This site on a bacterial FeoA family protein poses a problem of mixed chemistry. Leucine, methionine and aromatic side chains lie among basic residues and polar groups, spread over a helix, strands and loops. An antibody has to cover the nonpolar surface while finding partners for the polar atoms it takes away from water.

Target sequence: MRKRTGKPCTESPAYSGRIKLIEATIGEKYIVESIDKDDPSILRKLCSMGILPGVEVIVRRKQPTIIFEVYHSRFAVDKLIGDKIYVKQLHSHS

Starting antibody Fv: VH: QVQLQQSGPRLVRPSQTLSLTCAISGDSITNVRAHWSWIRQSPSRGLEWLGRTFYYLEFFNDYAVSVKSRITVNPDTSRNQFTLQLNSVTPEDTALYYCARFGLGPGGRAFDYWGQGTLVTVSS VL: QSALTQPASVSGSPGQSITISCTGTSSDVGGLNSVSWYQQHPDKAPKVLLYDVSKRPSGVSSRFSGSKSGNTASLTISGLQAEDQADYHCSSIGFDGILVFGGGTKLTVL

Every structure here is a prediction, and every statement about binding is inferred from those predictions rather than measured. Numbering runs sequentially along each chain. Antibody residues are labelled heavy or light, and unlabelled residues belong to the target. The starting design is the first running best.

## Variant 1: heavy 54, light 97

With heavy F54→Y in CDR-H2 and light G97→L in CDR-L3, predicted binding is about the same. The tyrosine lies against C47 and S48, as the phenylalanine does. The leucine reaches K45 and M49, where glycine only grazes S48 and M49. Elsewhere, heavy H35 gains a hydrogen bond to the C47 backbone, while heavy R52 and heavy D62 lose theirs to S48. Gains and losses may cancel, and neither mutation is kept.

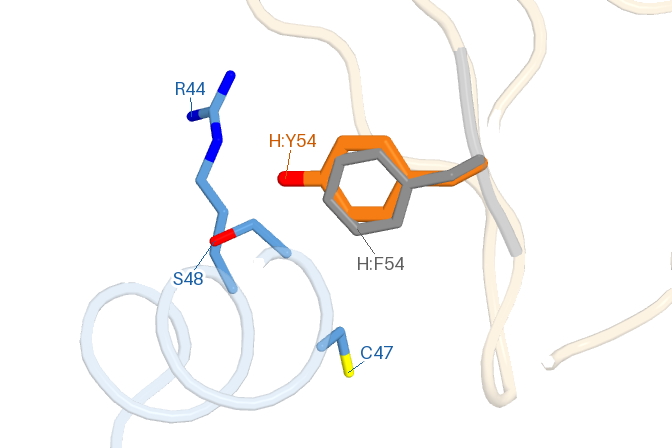
Heavy F54→Y beside R44, C47 and S48, with the old side chain gray, the new one orange and target residues blue. These views use one predicted model apiece and draw its polar contacts as dashes; the text follows the consensus of the predictions, so the two can differ.

## Variant 2: heavy 33 and 109

Heavy R33→M in CDR-H1 and heavy R109→F in CDR-H3 give a variant predicted to bind worse. In the running best, heavy R33 hydrogen-bonds to the P53 backbone and touches G54, and heavy R109 rests on Y71. Neither new side chain can donate a hydrogen bond, which may matter, but the variant cannot be placed reliably, so its contacts are unknown.

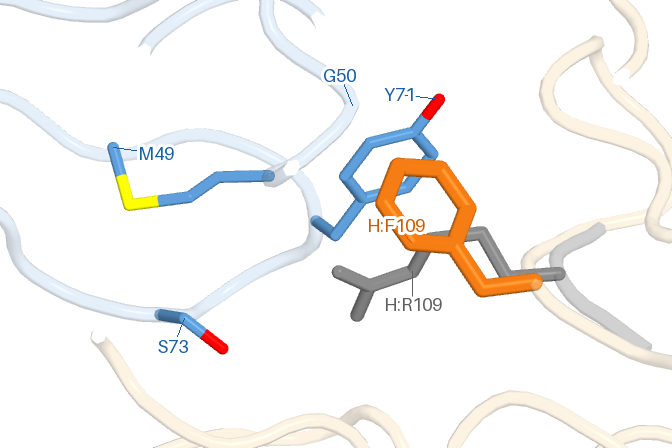
Heavy R109→F, overlaid on the earlier pose near M49, Y71 and S73.

## Variant 3: heavy 57 and 59

Carrying heavy L57→E and heavy F59→W, both in CDR-H2, the antibody is predicted to bind more weakly. Beforehand, heavy L57 lies against K37 and heavy F59 has no consistent contact. No dependable pose emerges afterwards, and this pair alone cannot separate the effect of added charge from that of added bulk.

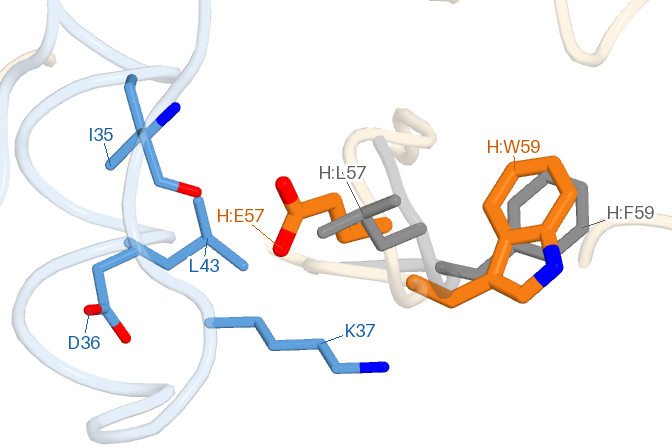
Heavy L57→E and heavy F59→W, overlaid on the earlier pose near I35, D36, K37 and L43.

## Variant 4: heavy 57

Heavy L57→E on its own is predicted to bind worse, so this mutation needs no help from the tryptophan to do harm. Glutamate beside K37 might suggest a salt bridge, but the pose is too uncertain to show one. Lysine also has a long hydrocarbon stem, and leucine's contact with it may be worth more than an exposed charge pair.

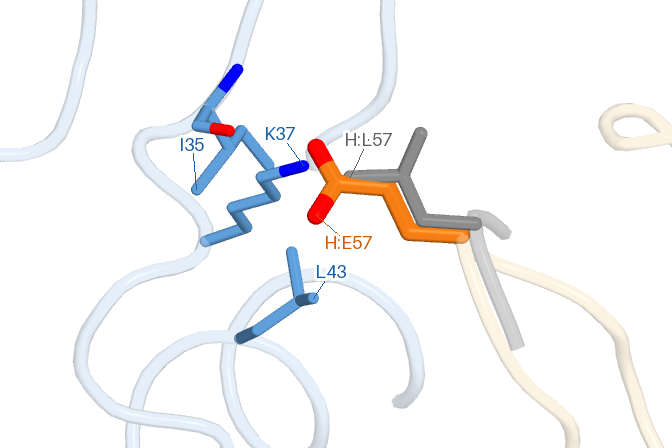
Heavy L57→E, overlaid on the earlier pose near I35, K37 and L43.

## Variant 5: heavy 56, light 32

Combining heavy Y56→R in CDR-H2 with light L32→I in CDR-L1 weakens predicted binding. The original tyrosine covers L43, C47 and P53, and the leucine meets F75. The new contacts are unresolved. A charged arginine plausibly suits that nonpolar patch poorly, although isoleucine's different branching could also contribute.

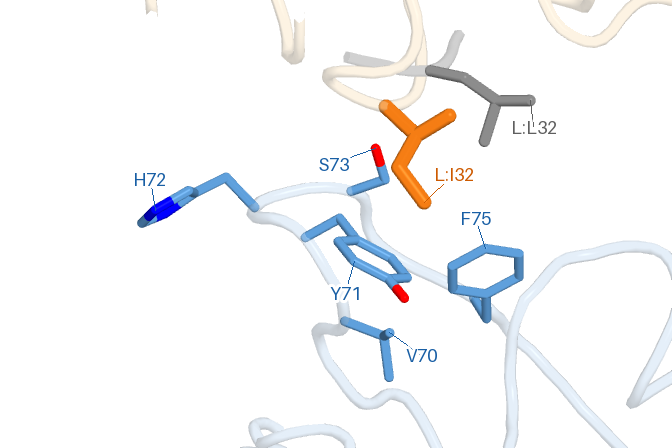
Light L32→I, overlaid on the earlier pose near Y71, H72, S73 and F75.

## Variant 6: heavy 52, light 52

The variant with heavy R52→H in CDR-H2 and light D52→I in CDR-L2 is predicted to bind far worse. Heavy R52 touches and hydrogen-bonds to S48 in the running best, while light D52 only brushes Y71. Histidine has less reach than arginine, and isoleucine removes a charge, but without a trustworthy pose the size of the loss is unexplained.

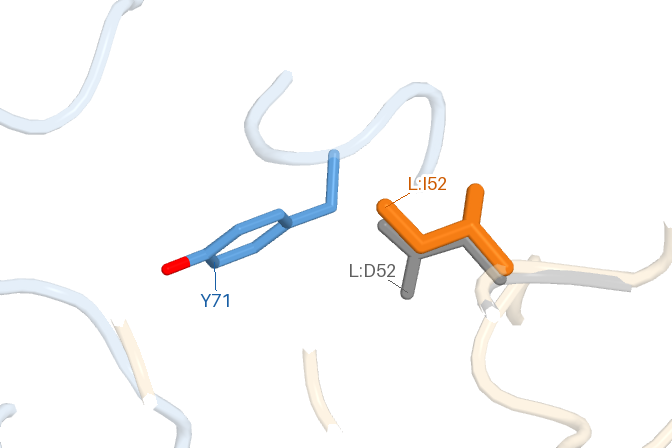
Light D52→I, overlaid on the earlier pose near Y71.

## Variant 7: heavy 61 and 109

Heavy N61→H in CDR-H2 comes with heavy R109→T, and predicted binding is much weaker. Heavy N61 bonds to R44 through its backbone, which histidine could in principle also do. Threonine may be too short to replace arginine against Y71. The modelled complex is too uncertain to test either idea.

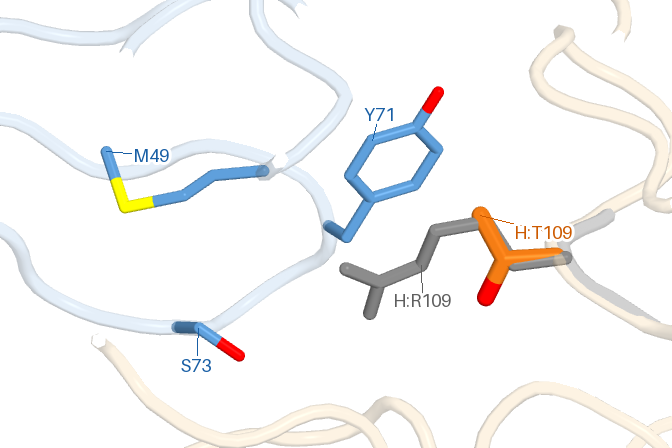
Heavy R109→T, overlaid on the earlier pose near M49, Y71 and S73.

## Variant 8: heavy 104 and 109

With heavy L104→D and heavy R109→K in CDR-H3, the antibody is predicted to bind far more weakly. Heavy L104 ordinarily lies on L52 and makes a backbone hydrogen bond to Y71. Putting a carboxylate against leucine is likely costly, and lysine keeps arginine's charge without its flat end group. Either could matter, since no reliable pose shows the new contacts. The starting design remains the running best.

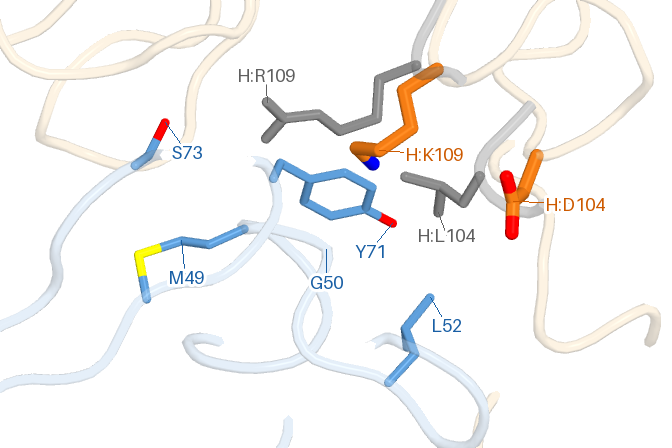
Heavy L104→D and heavy R109→K, overlaid on the earlier pose near M49, L52 and Y71.

## Variant 9: heavy 58 and 109

Heavy E58→Q in CDR-H2 and heavy R109→Y yield a variant predicted to bind more tightly. Heavy 58 only skims P40, before and after. Heavy 109 exchanges its contact with Y71 for a hydrogen bond to the M49 backbone, the kind of bond a hydroxyl on a rigid ring is well suited to make.

Around it, heavy V32 and heavy Y56 gain contact with L52, and heavy H35 bonds to the C47 backbone. Heavy Y56 leaves P53, and heavy R52 and heavy D62 lose their bonds to S48. Most of these shifts also occur in variant 1 without benefit, which points toward the tyrosine without isolating it. Both mutations enter the running best.

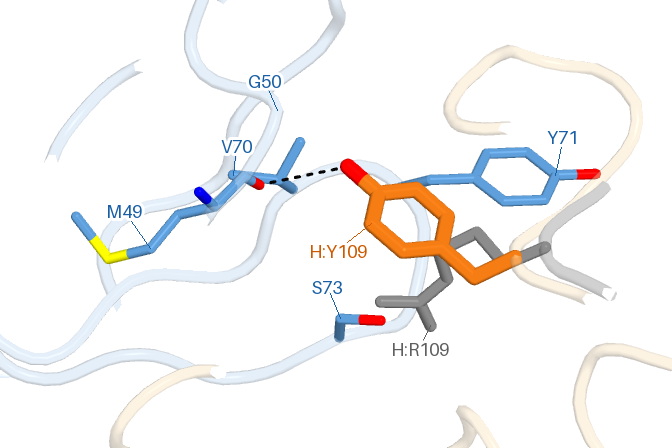
Heavy R109→Y beside M49, G50, Y71 and S73.

## Variant 10: heavy 60, light 95

Introducing heavy F60→E in CDR-H2 and light F95→E in CDR-L3 makes predicted binding worse. Heavy E60 keeps contact with R44 and adds a salt bridge to it, but loses the ring's contact with L43. Light E95 gives up a faint contact with F75 and A76. The new charge pair apparently does not repay the loss of two aromatic rings.

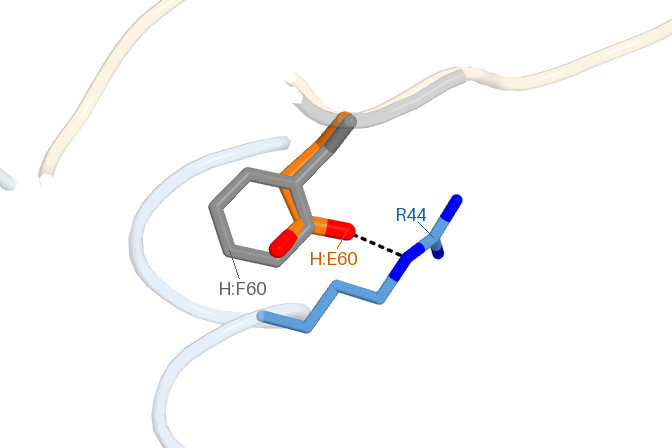
Heavy F60→E beside R44.

## Variant 11: heavy 110, light 97

The pairing of heavy A110→T in CDR-H3 with light G97→S is predicted to bind better. Heavy 110 has no lasting target contact in either form. Light G97 has none in the running best either, whereas serine hydrogen-bonds to S48 and fits against S48 and F75. A small hydroxyl side chain seems to suit this spot, though an indirect effect of the threonine remains possible. Both mutations are carried forward.

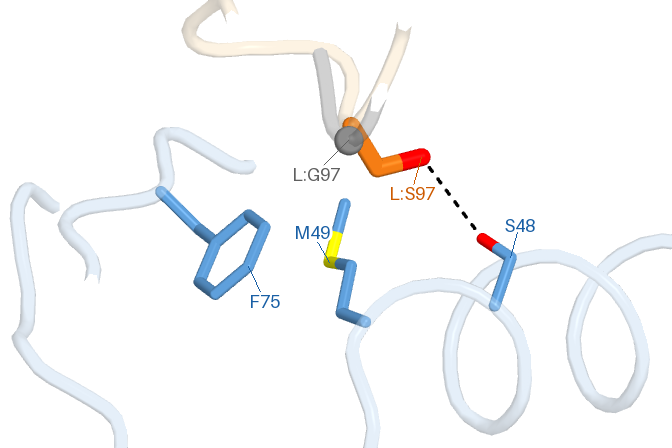
Light G97→S beside S48, M49 and F75.

## Variant 12: light 29

A single mutation in CDR-L1, light V29→D, tightens predicted binding. Neither valine nor aspartate holds a contact with the target. Nearby, however, light N33 now touches R74 and bonds to its backbone, and light S34 bonds to S73. The aspartate probably acts by changing how the loop sits, and it joins the running best.

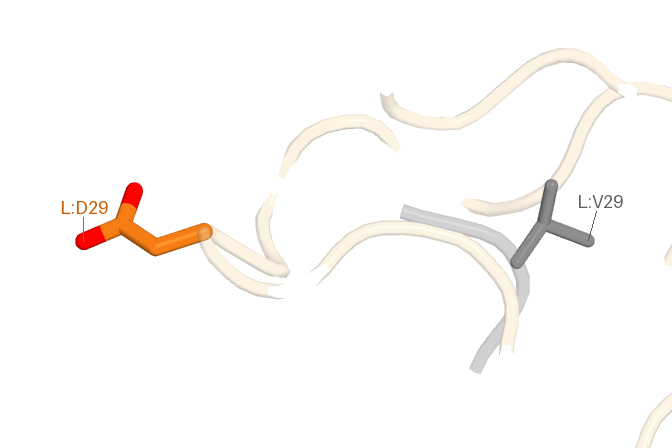
Light V29→D, with no target residue close enough to be drawn.

## Variant 13: heavy 56 and 57

After heavy Y56→D and heavy L57→G, the antibody is predicted to bind worse. Tyrosine covers L43, C47 and L52, while aspartate keeps only C47 and forms a salt bridge with K37. Glycine loses leucine's contact with K37 and may loosen the loop. As in variant 10, a salt bridge seems a poor exchange for nonpolar packing.

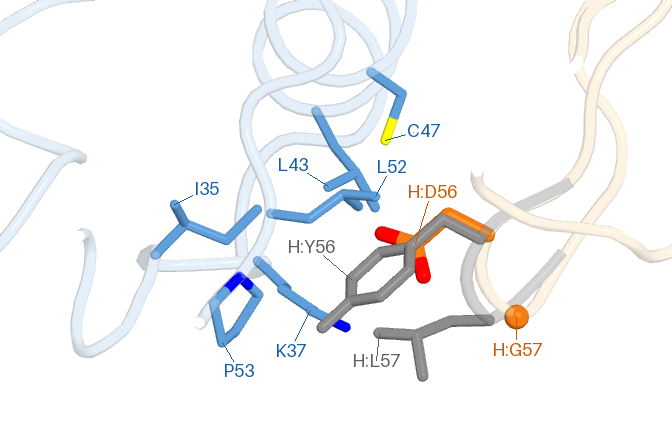
Heavy Y56→D and heavy L57→G beside K37, L43, C47 and L52.

## Variant 14: heavy 109, light 33

The reversal heavy Y109→R, together with light N33→D in CDR-L1, is predicted to bind more weakly. Arginine retains the M49 backbone bond and the F75 contact but loses S73. Light D33 still touches R74 but loses S73 and the R74 backbone bond, perhaps because aspartate lacks asparagine's donor group. Light F95 also leaves I67, and light D96 loses its backbone bond to K45. Either mutation could be responsible.

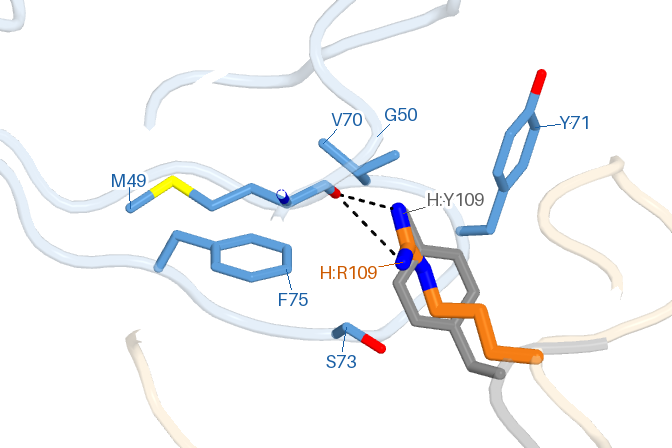
Heavy Y109→R beside M49, Y71, S73 and F75.

## Variant 15: heavy 60 and 109

With heavy F60→Y and heavy Y109→L, predicted binding is weaker. Heavy Y60 stays on P40 and R44 but loses L43. Heavy L109 meets Y71 and F75, but leaves S73 and has no side-chain donor for the M49 backbone. The bond from light D96 to K45 also disappears. Both sites lose something, so the cost cannot be assigned to one.

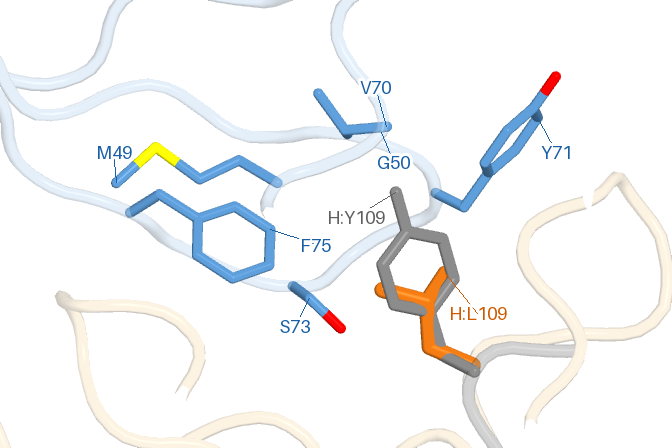
Heavy Y109→L beside M49, Y71, S73 and F75.

## What the target wants

The best design overall is variant 12, predicted to bind far more tightly than the start. It carries heavy E58→Q, heavy R109→Y, heavy A110→T, light V29→D and light G97→S.

Final sequence: VH: QVQLQQSGPRLVRPSQTLSLTCAISGDSITNVRAHWSWIRQSPSRGLEWLGRTFYYLQFFNDYAVSVKSRITVNPDTSRNQFTLQLNSVTPEDTALYYCARFGLGPGGYTFDYWGQGTLVTVSS VL: QSALTQPASVSGSPGQSITISCTGTSSDDGGLNSVSWYQQHPDKAPKVLLYDVSKRPSGVSSRFSGSKSGNTASLTISGLQAEDQADYHCSSIGFDSILVFGGGTKLTVL

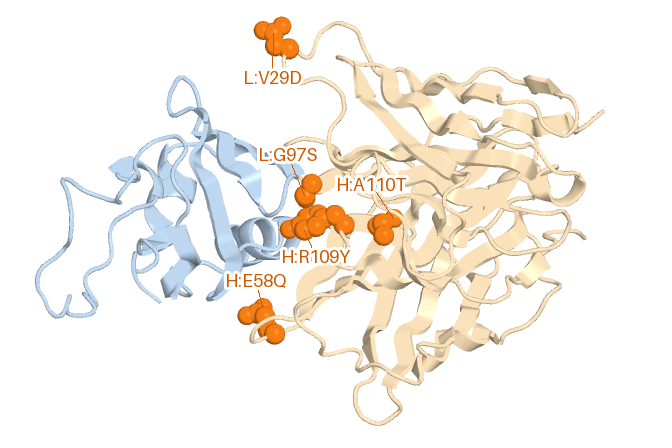
The final complex, with the target pale blue, the antibody pale orange and side chains that differ from the start as orange spheres.

Along the target's helix, the predictions favor aromatic rings at heavy 54, 56 and 60, together covering P40, L43, R44, C47 and S48. Beside them, a leucine at heavy 57 lies on K37 and the framework aspartate at heavy 62 pairs with R44.

Toward the helix end and the strand, they favor neutral hydrogen-bonding side chains: histidine at heavy 35 for the C47 backbone, serine at light 97 for S48, tyrosine at heavy 109 for the M49 backbone, and asparagine and serine at light 33 and 34 for R74 and S73. Light F95 adds a ring against I67 and F75, and aspartate at light 29 appears to help indirectly.

The predictions disfavor replacing nonpolar contact residues with acids, even next to K37 or R44. Most of that evidence comes from paired mutations, but it consistently suggests keeping the nonpolar cover and adding hydrogen bonds around it.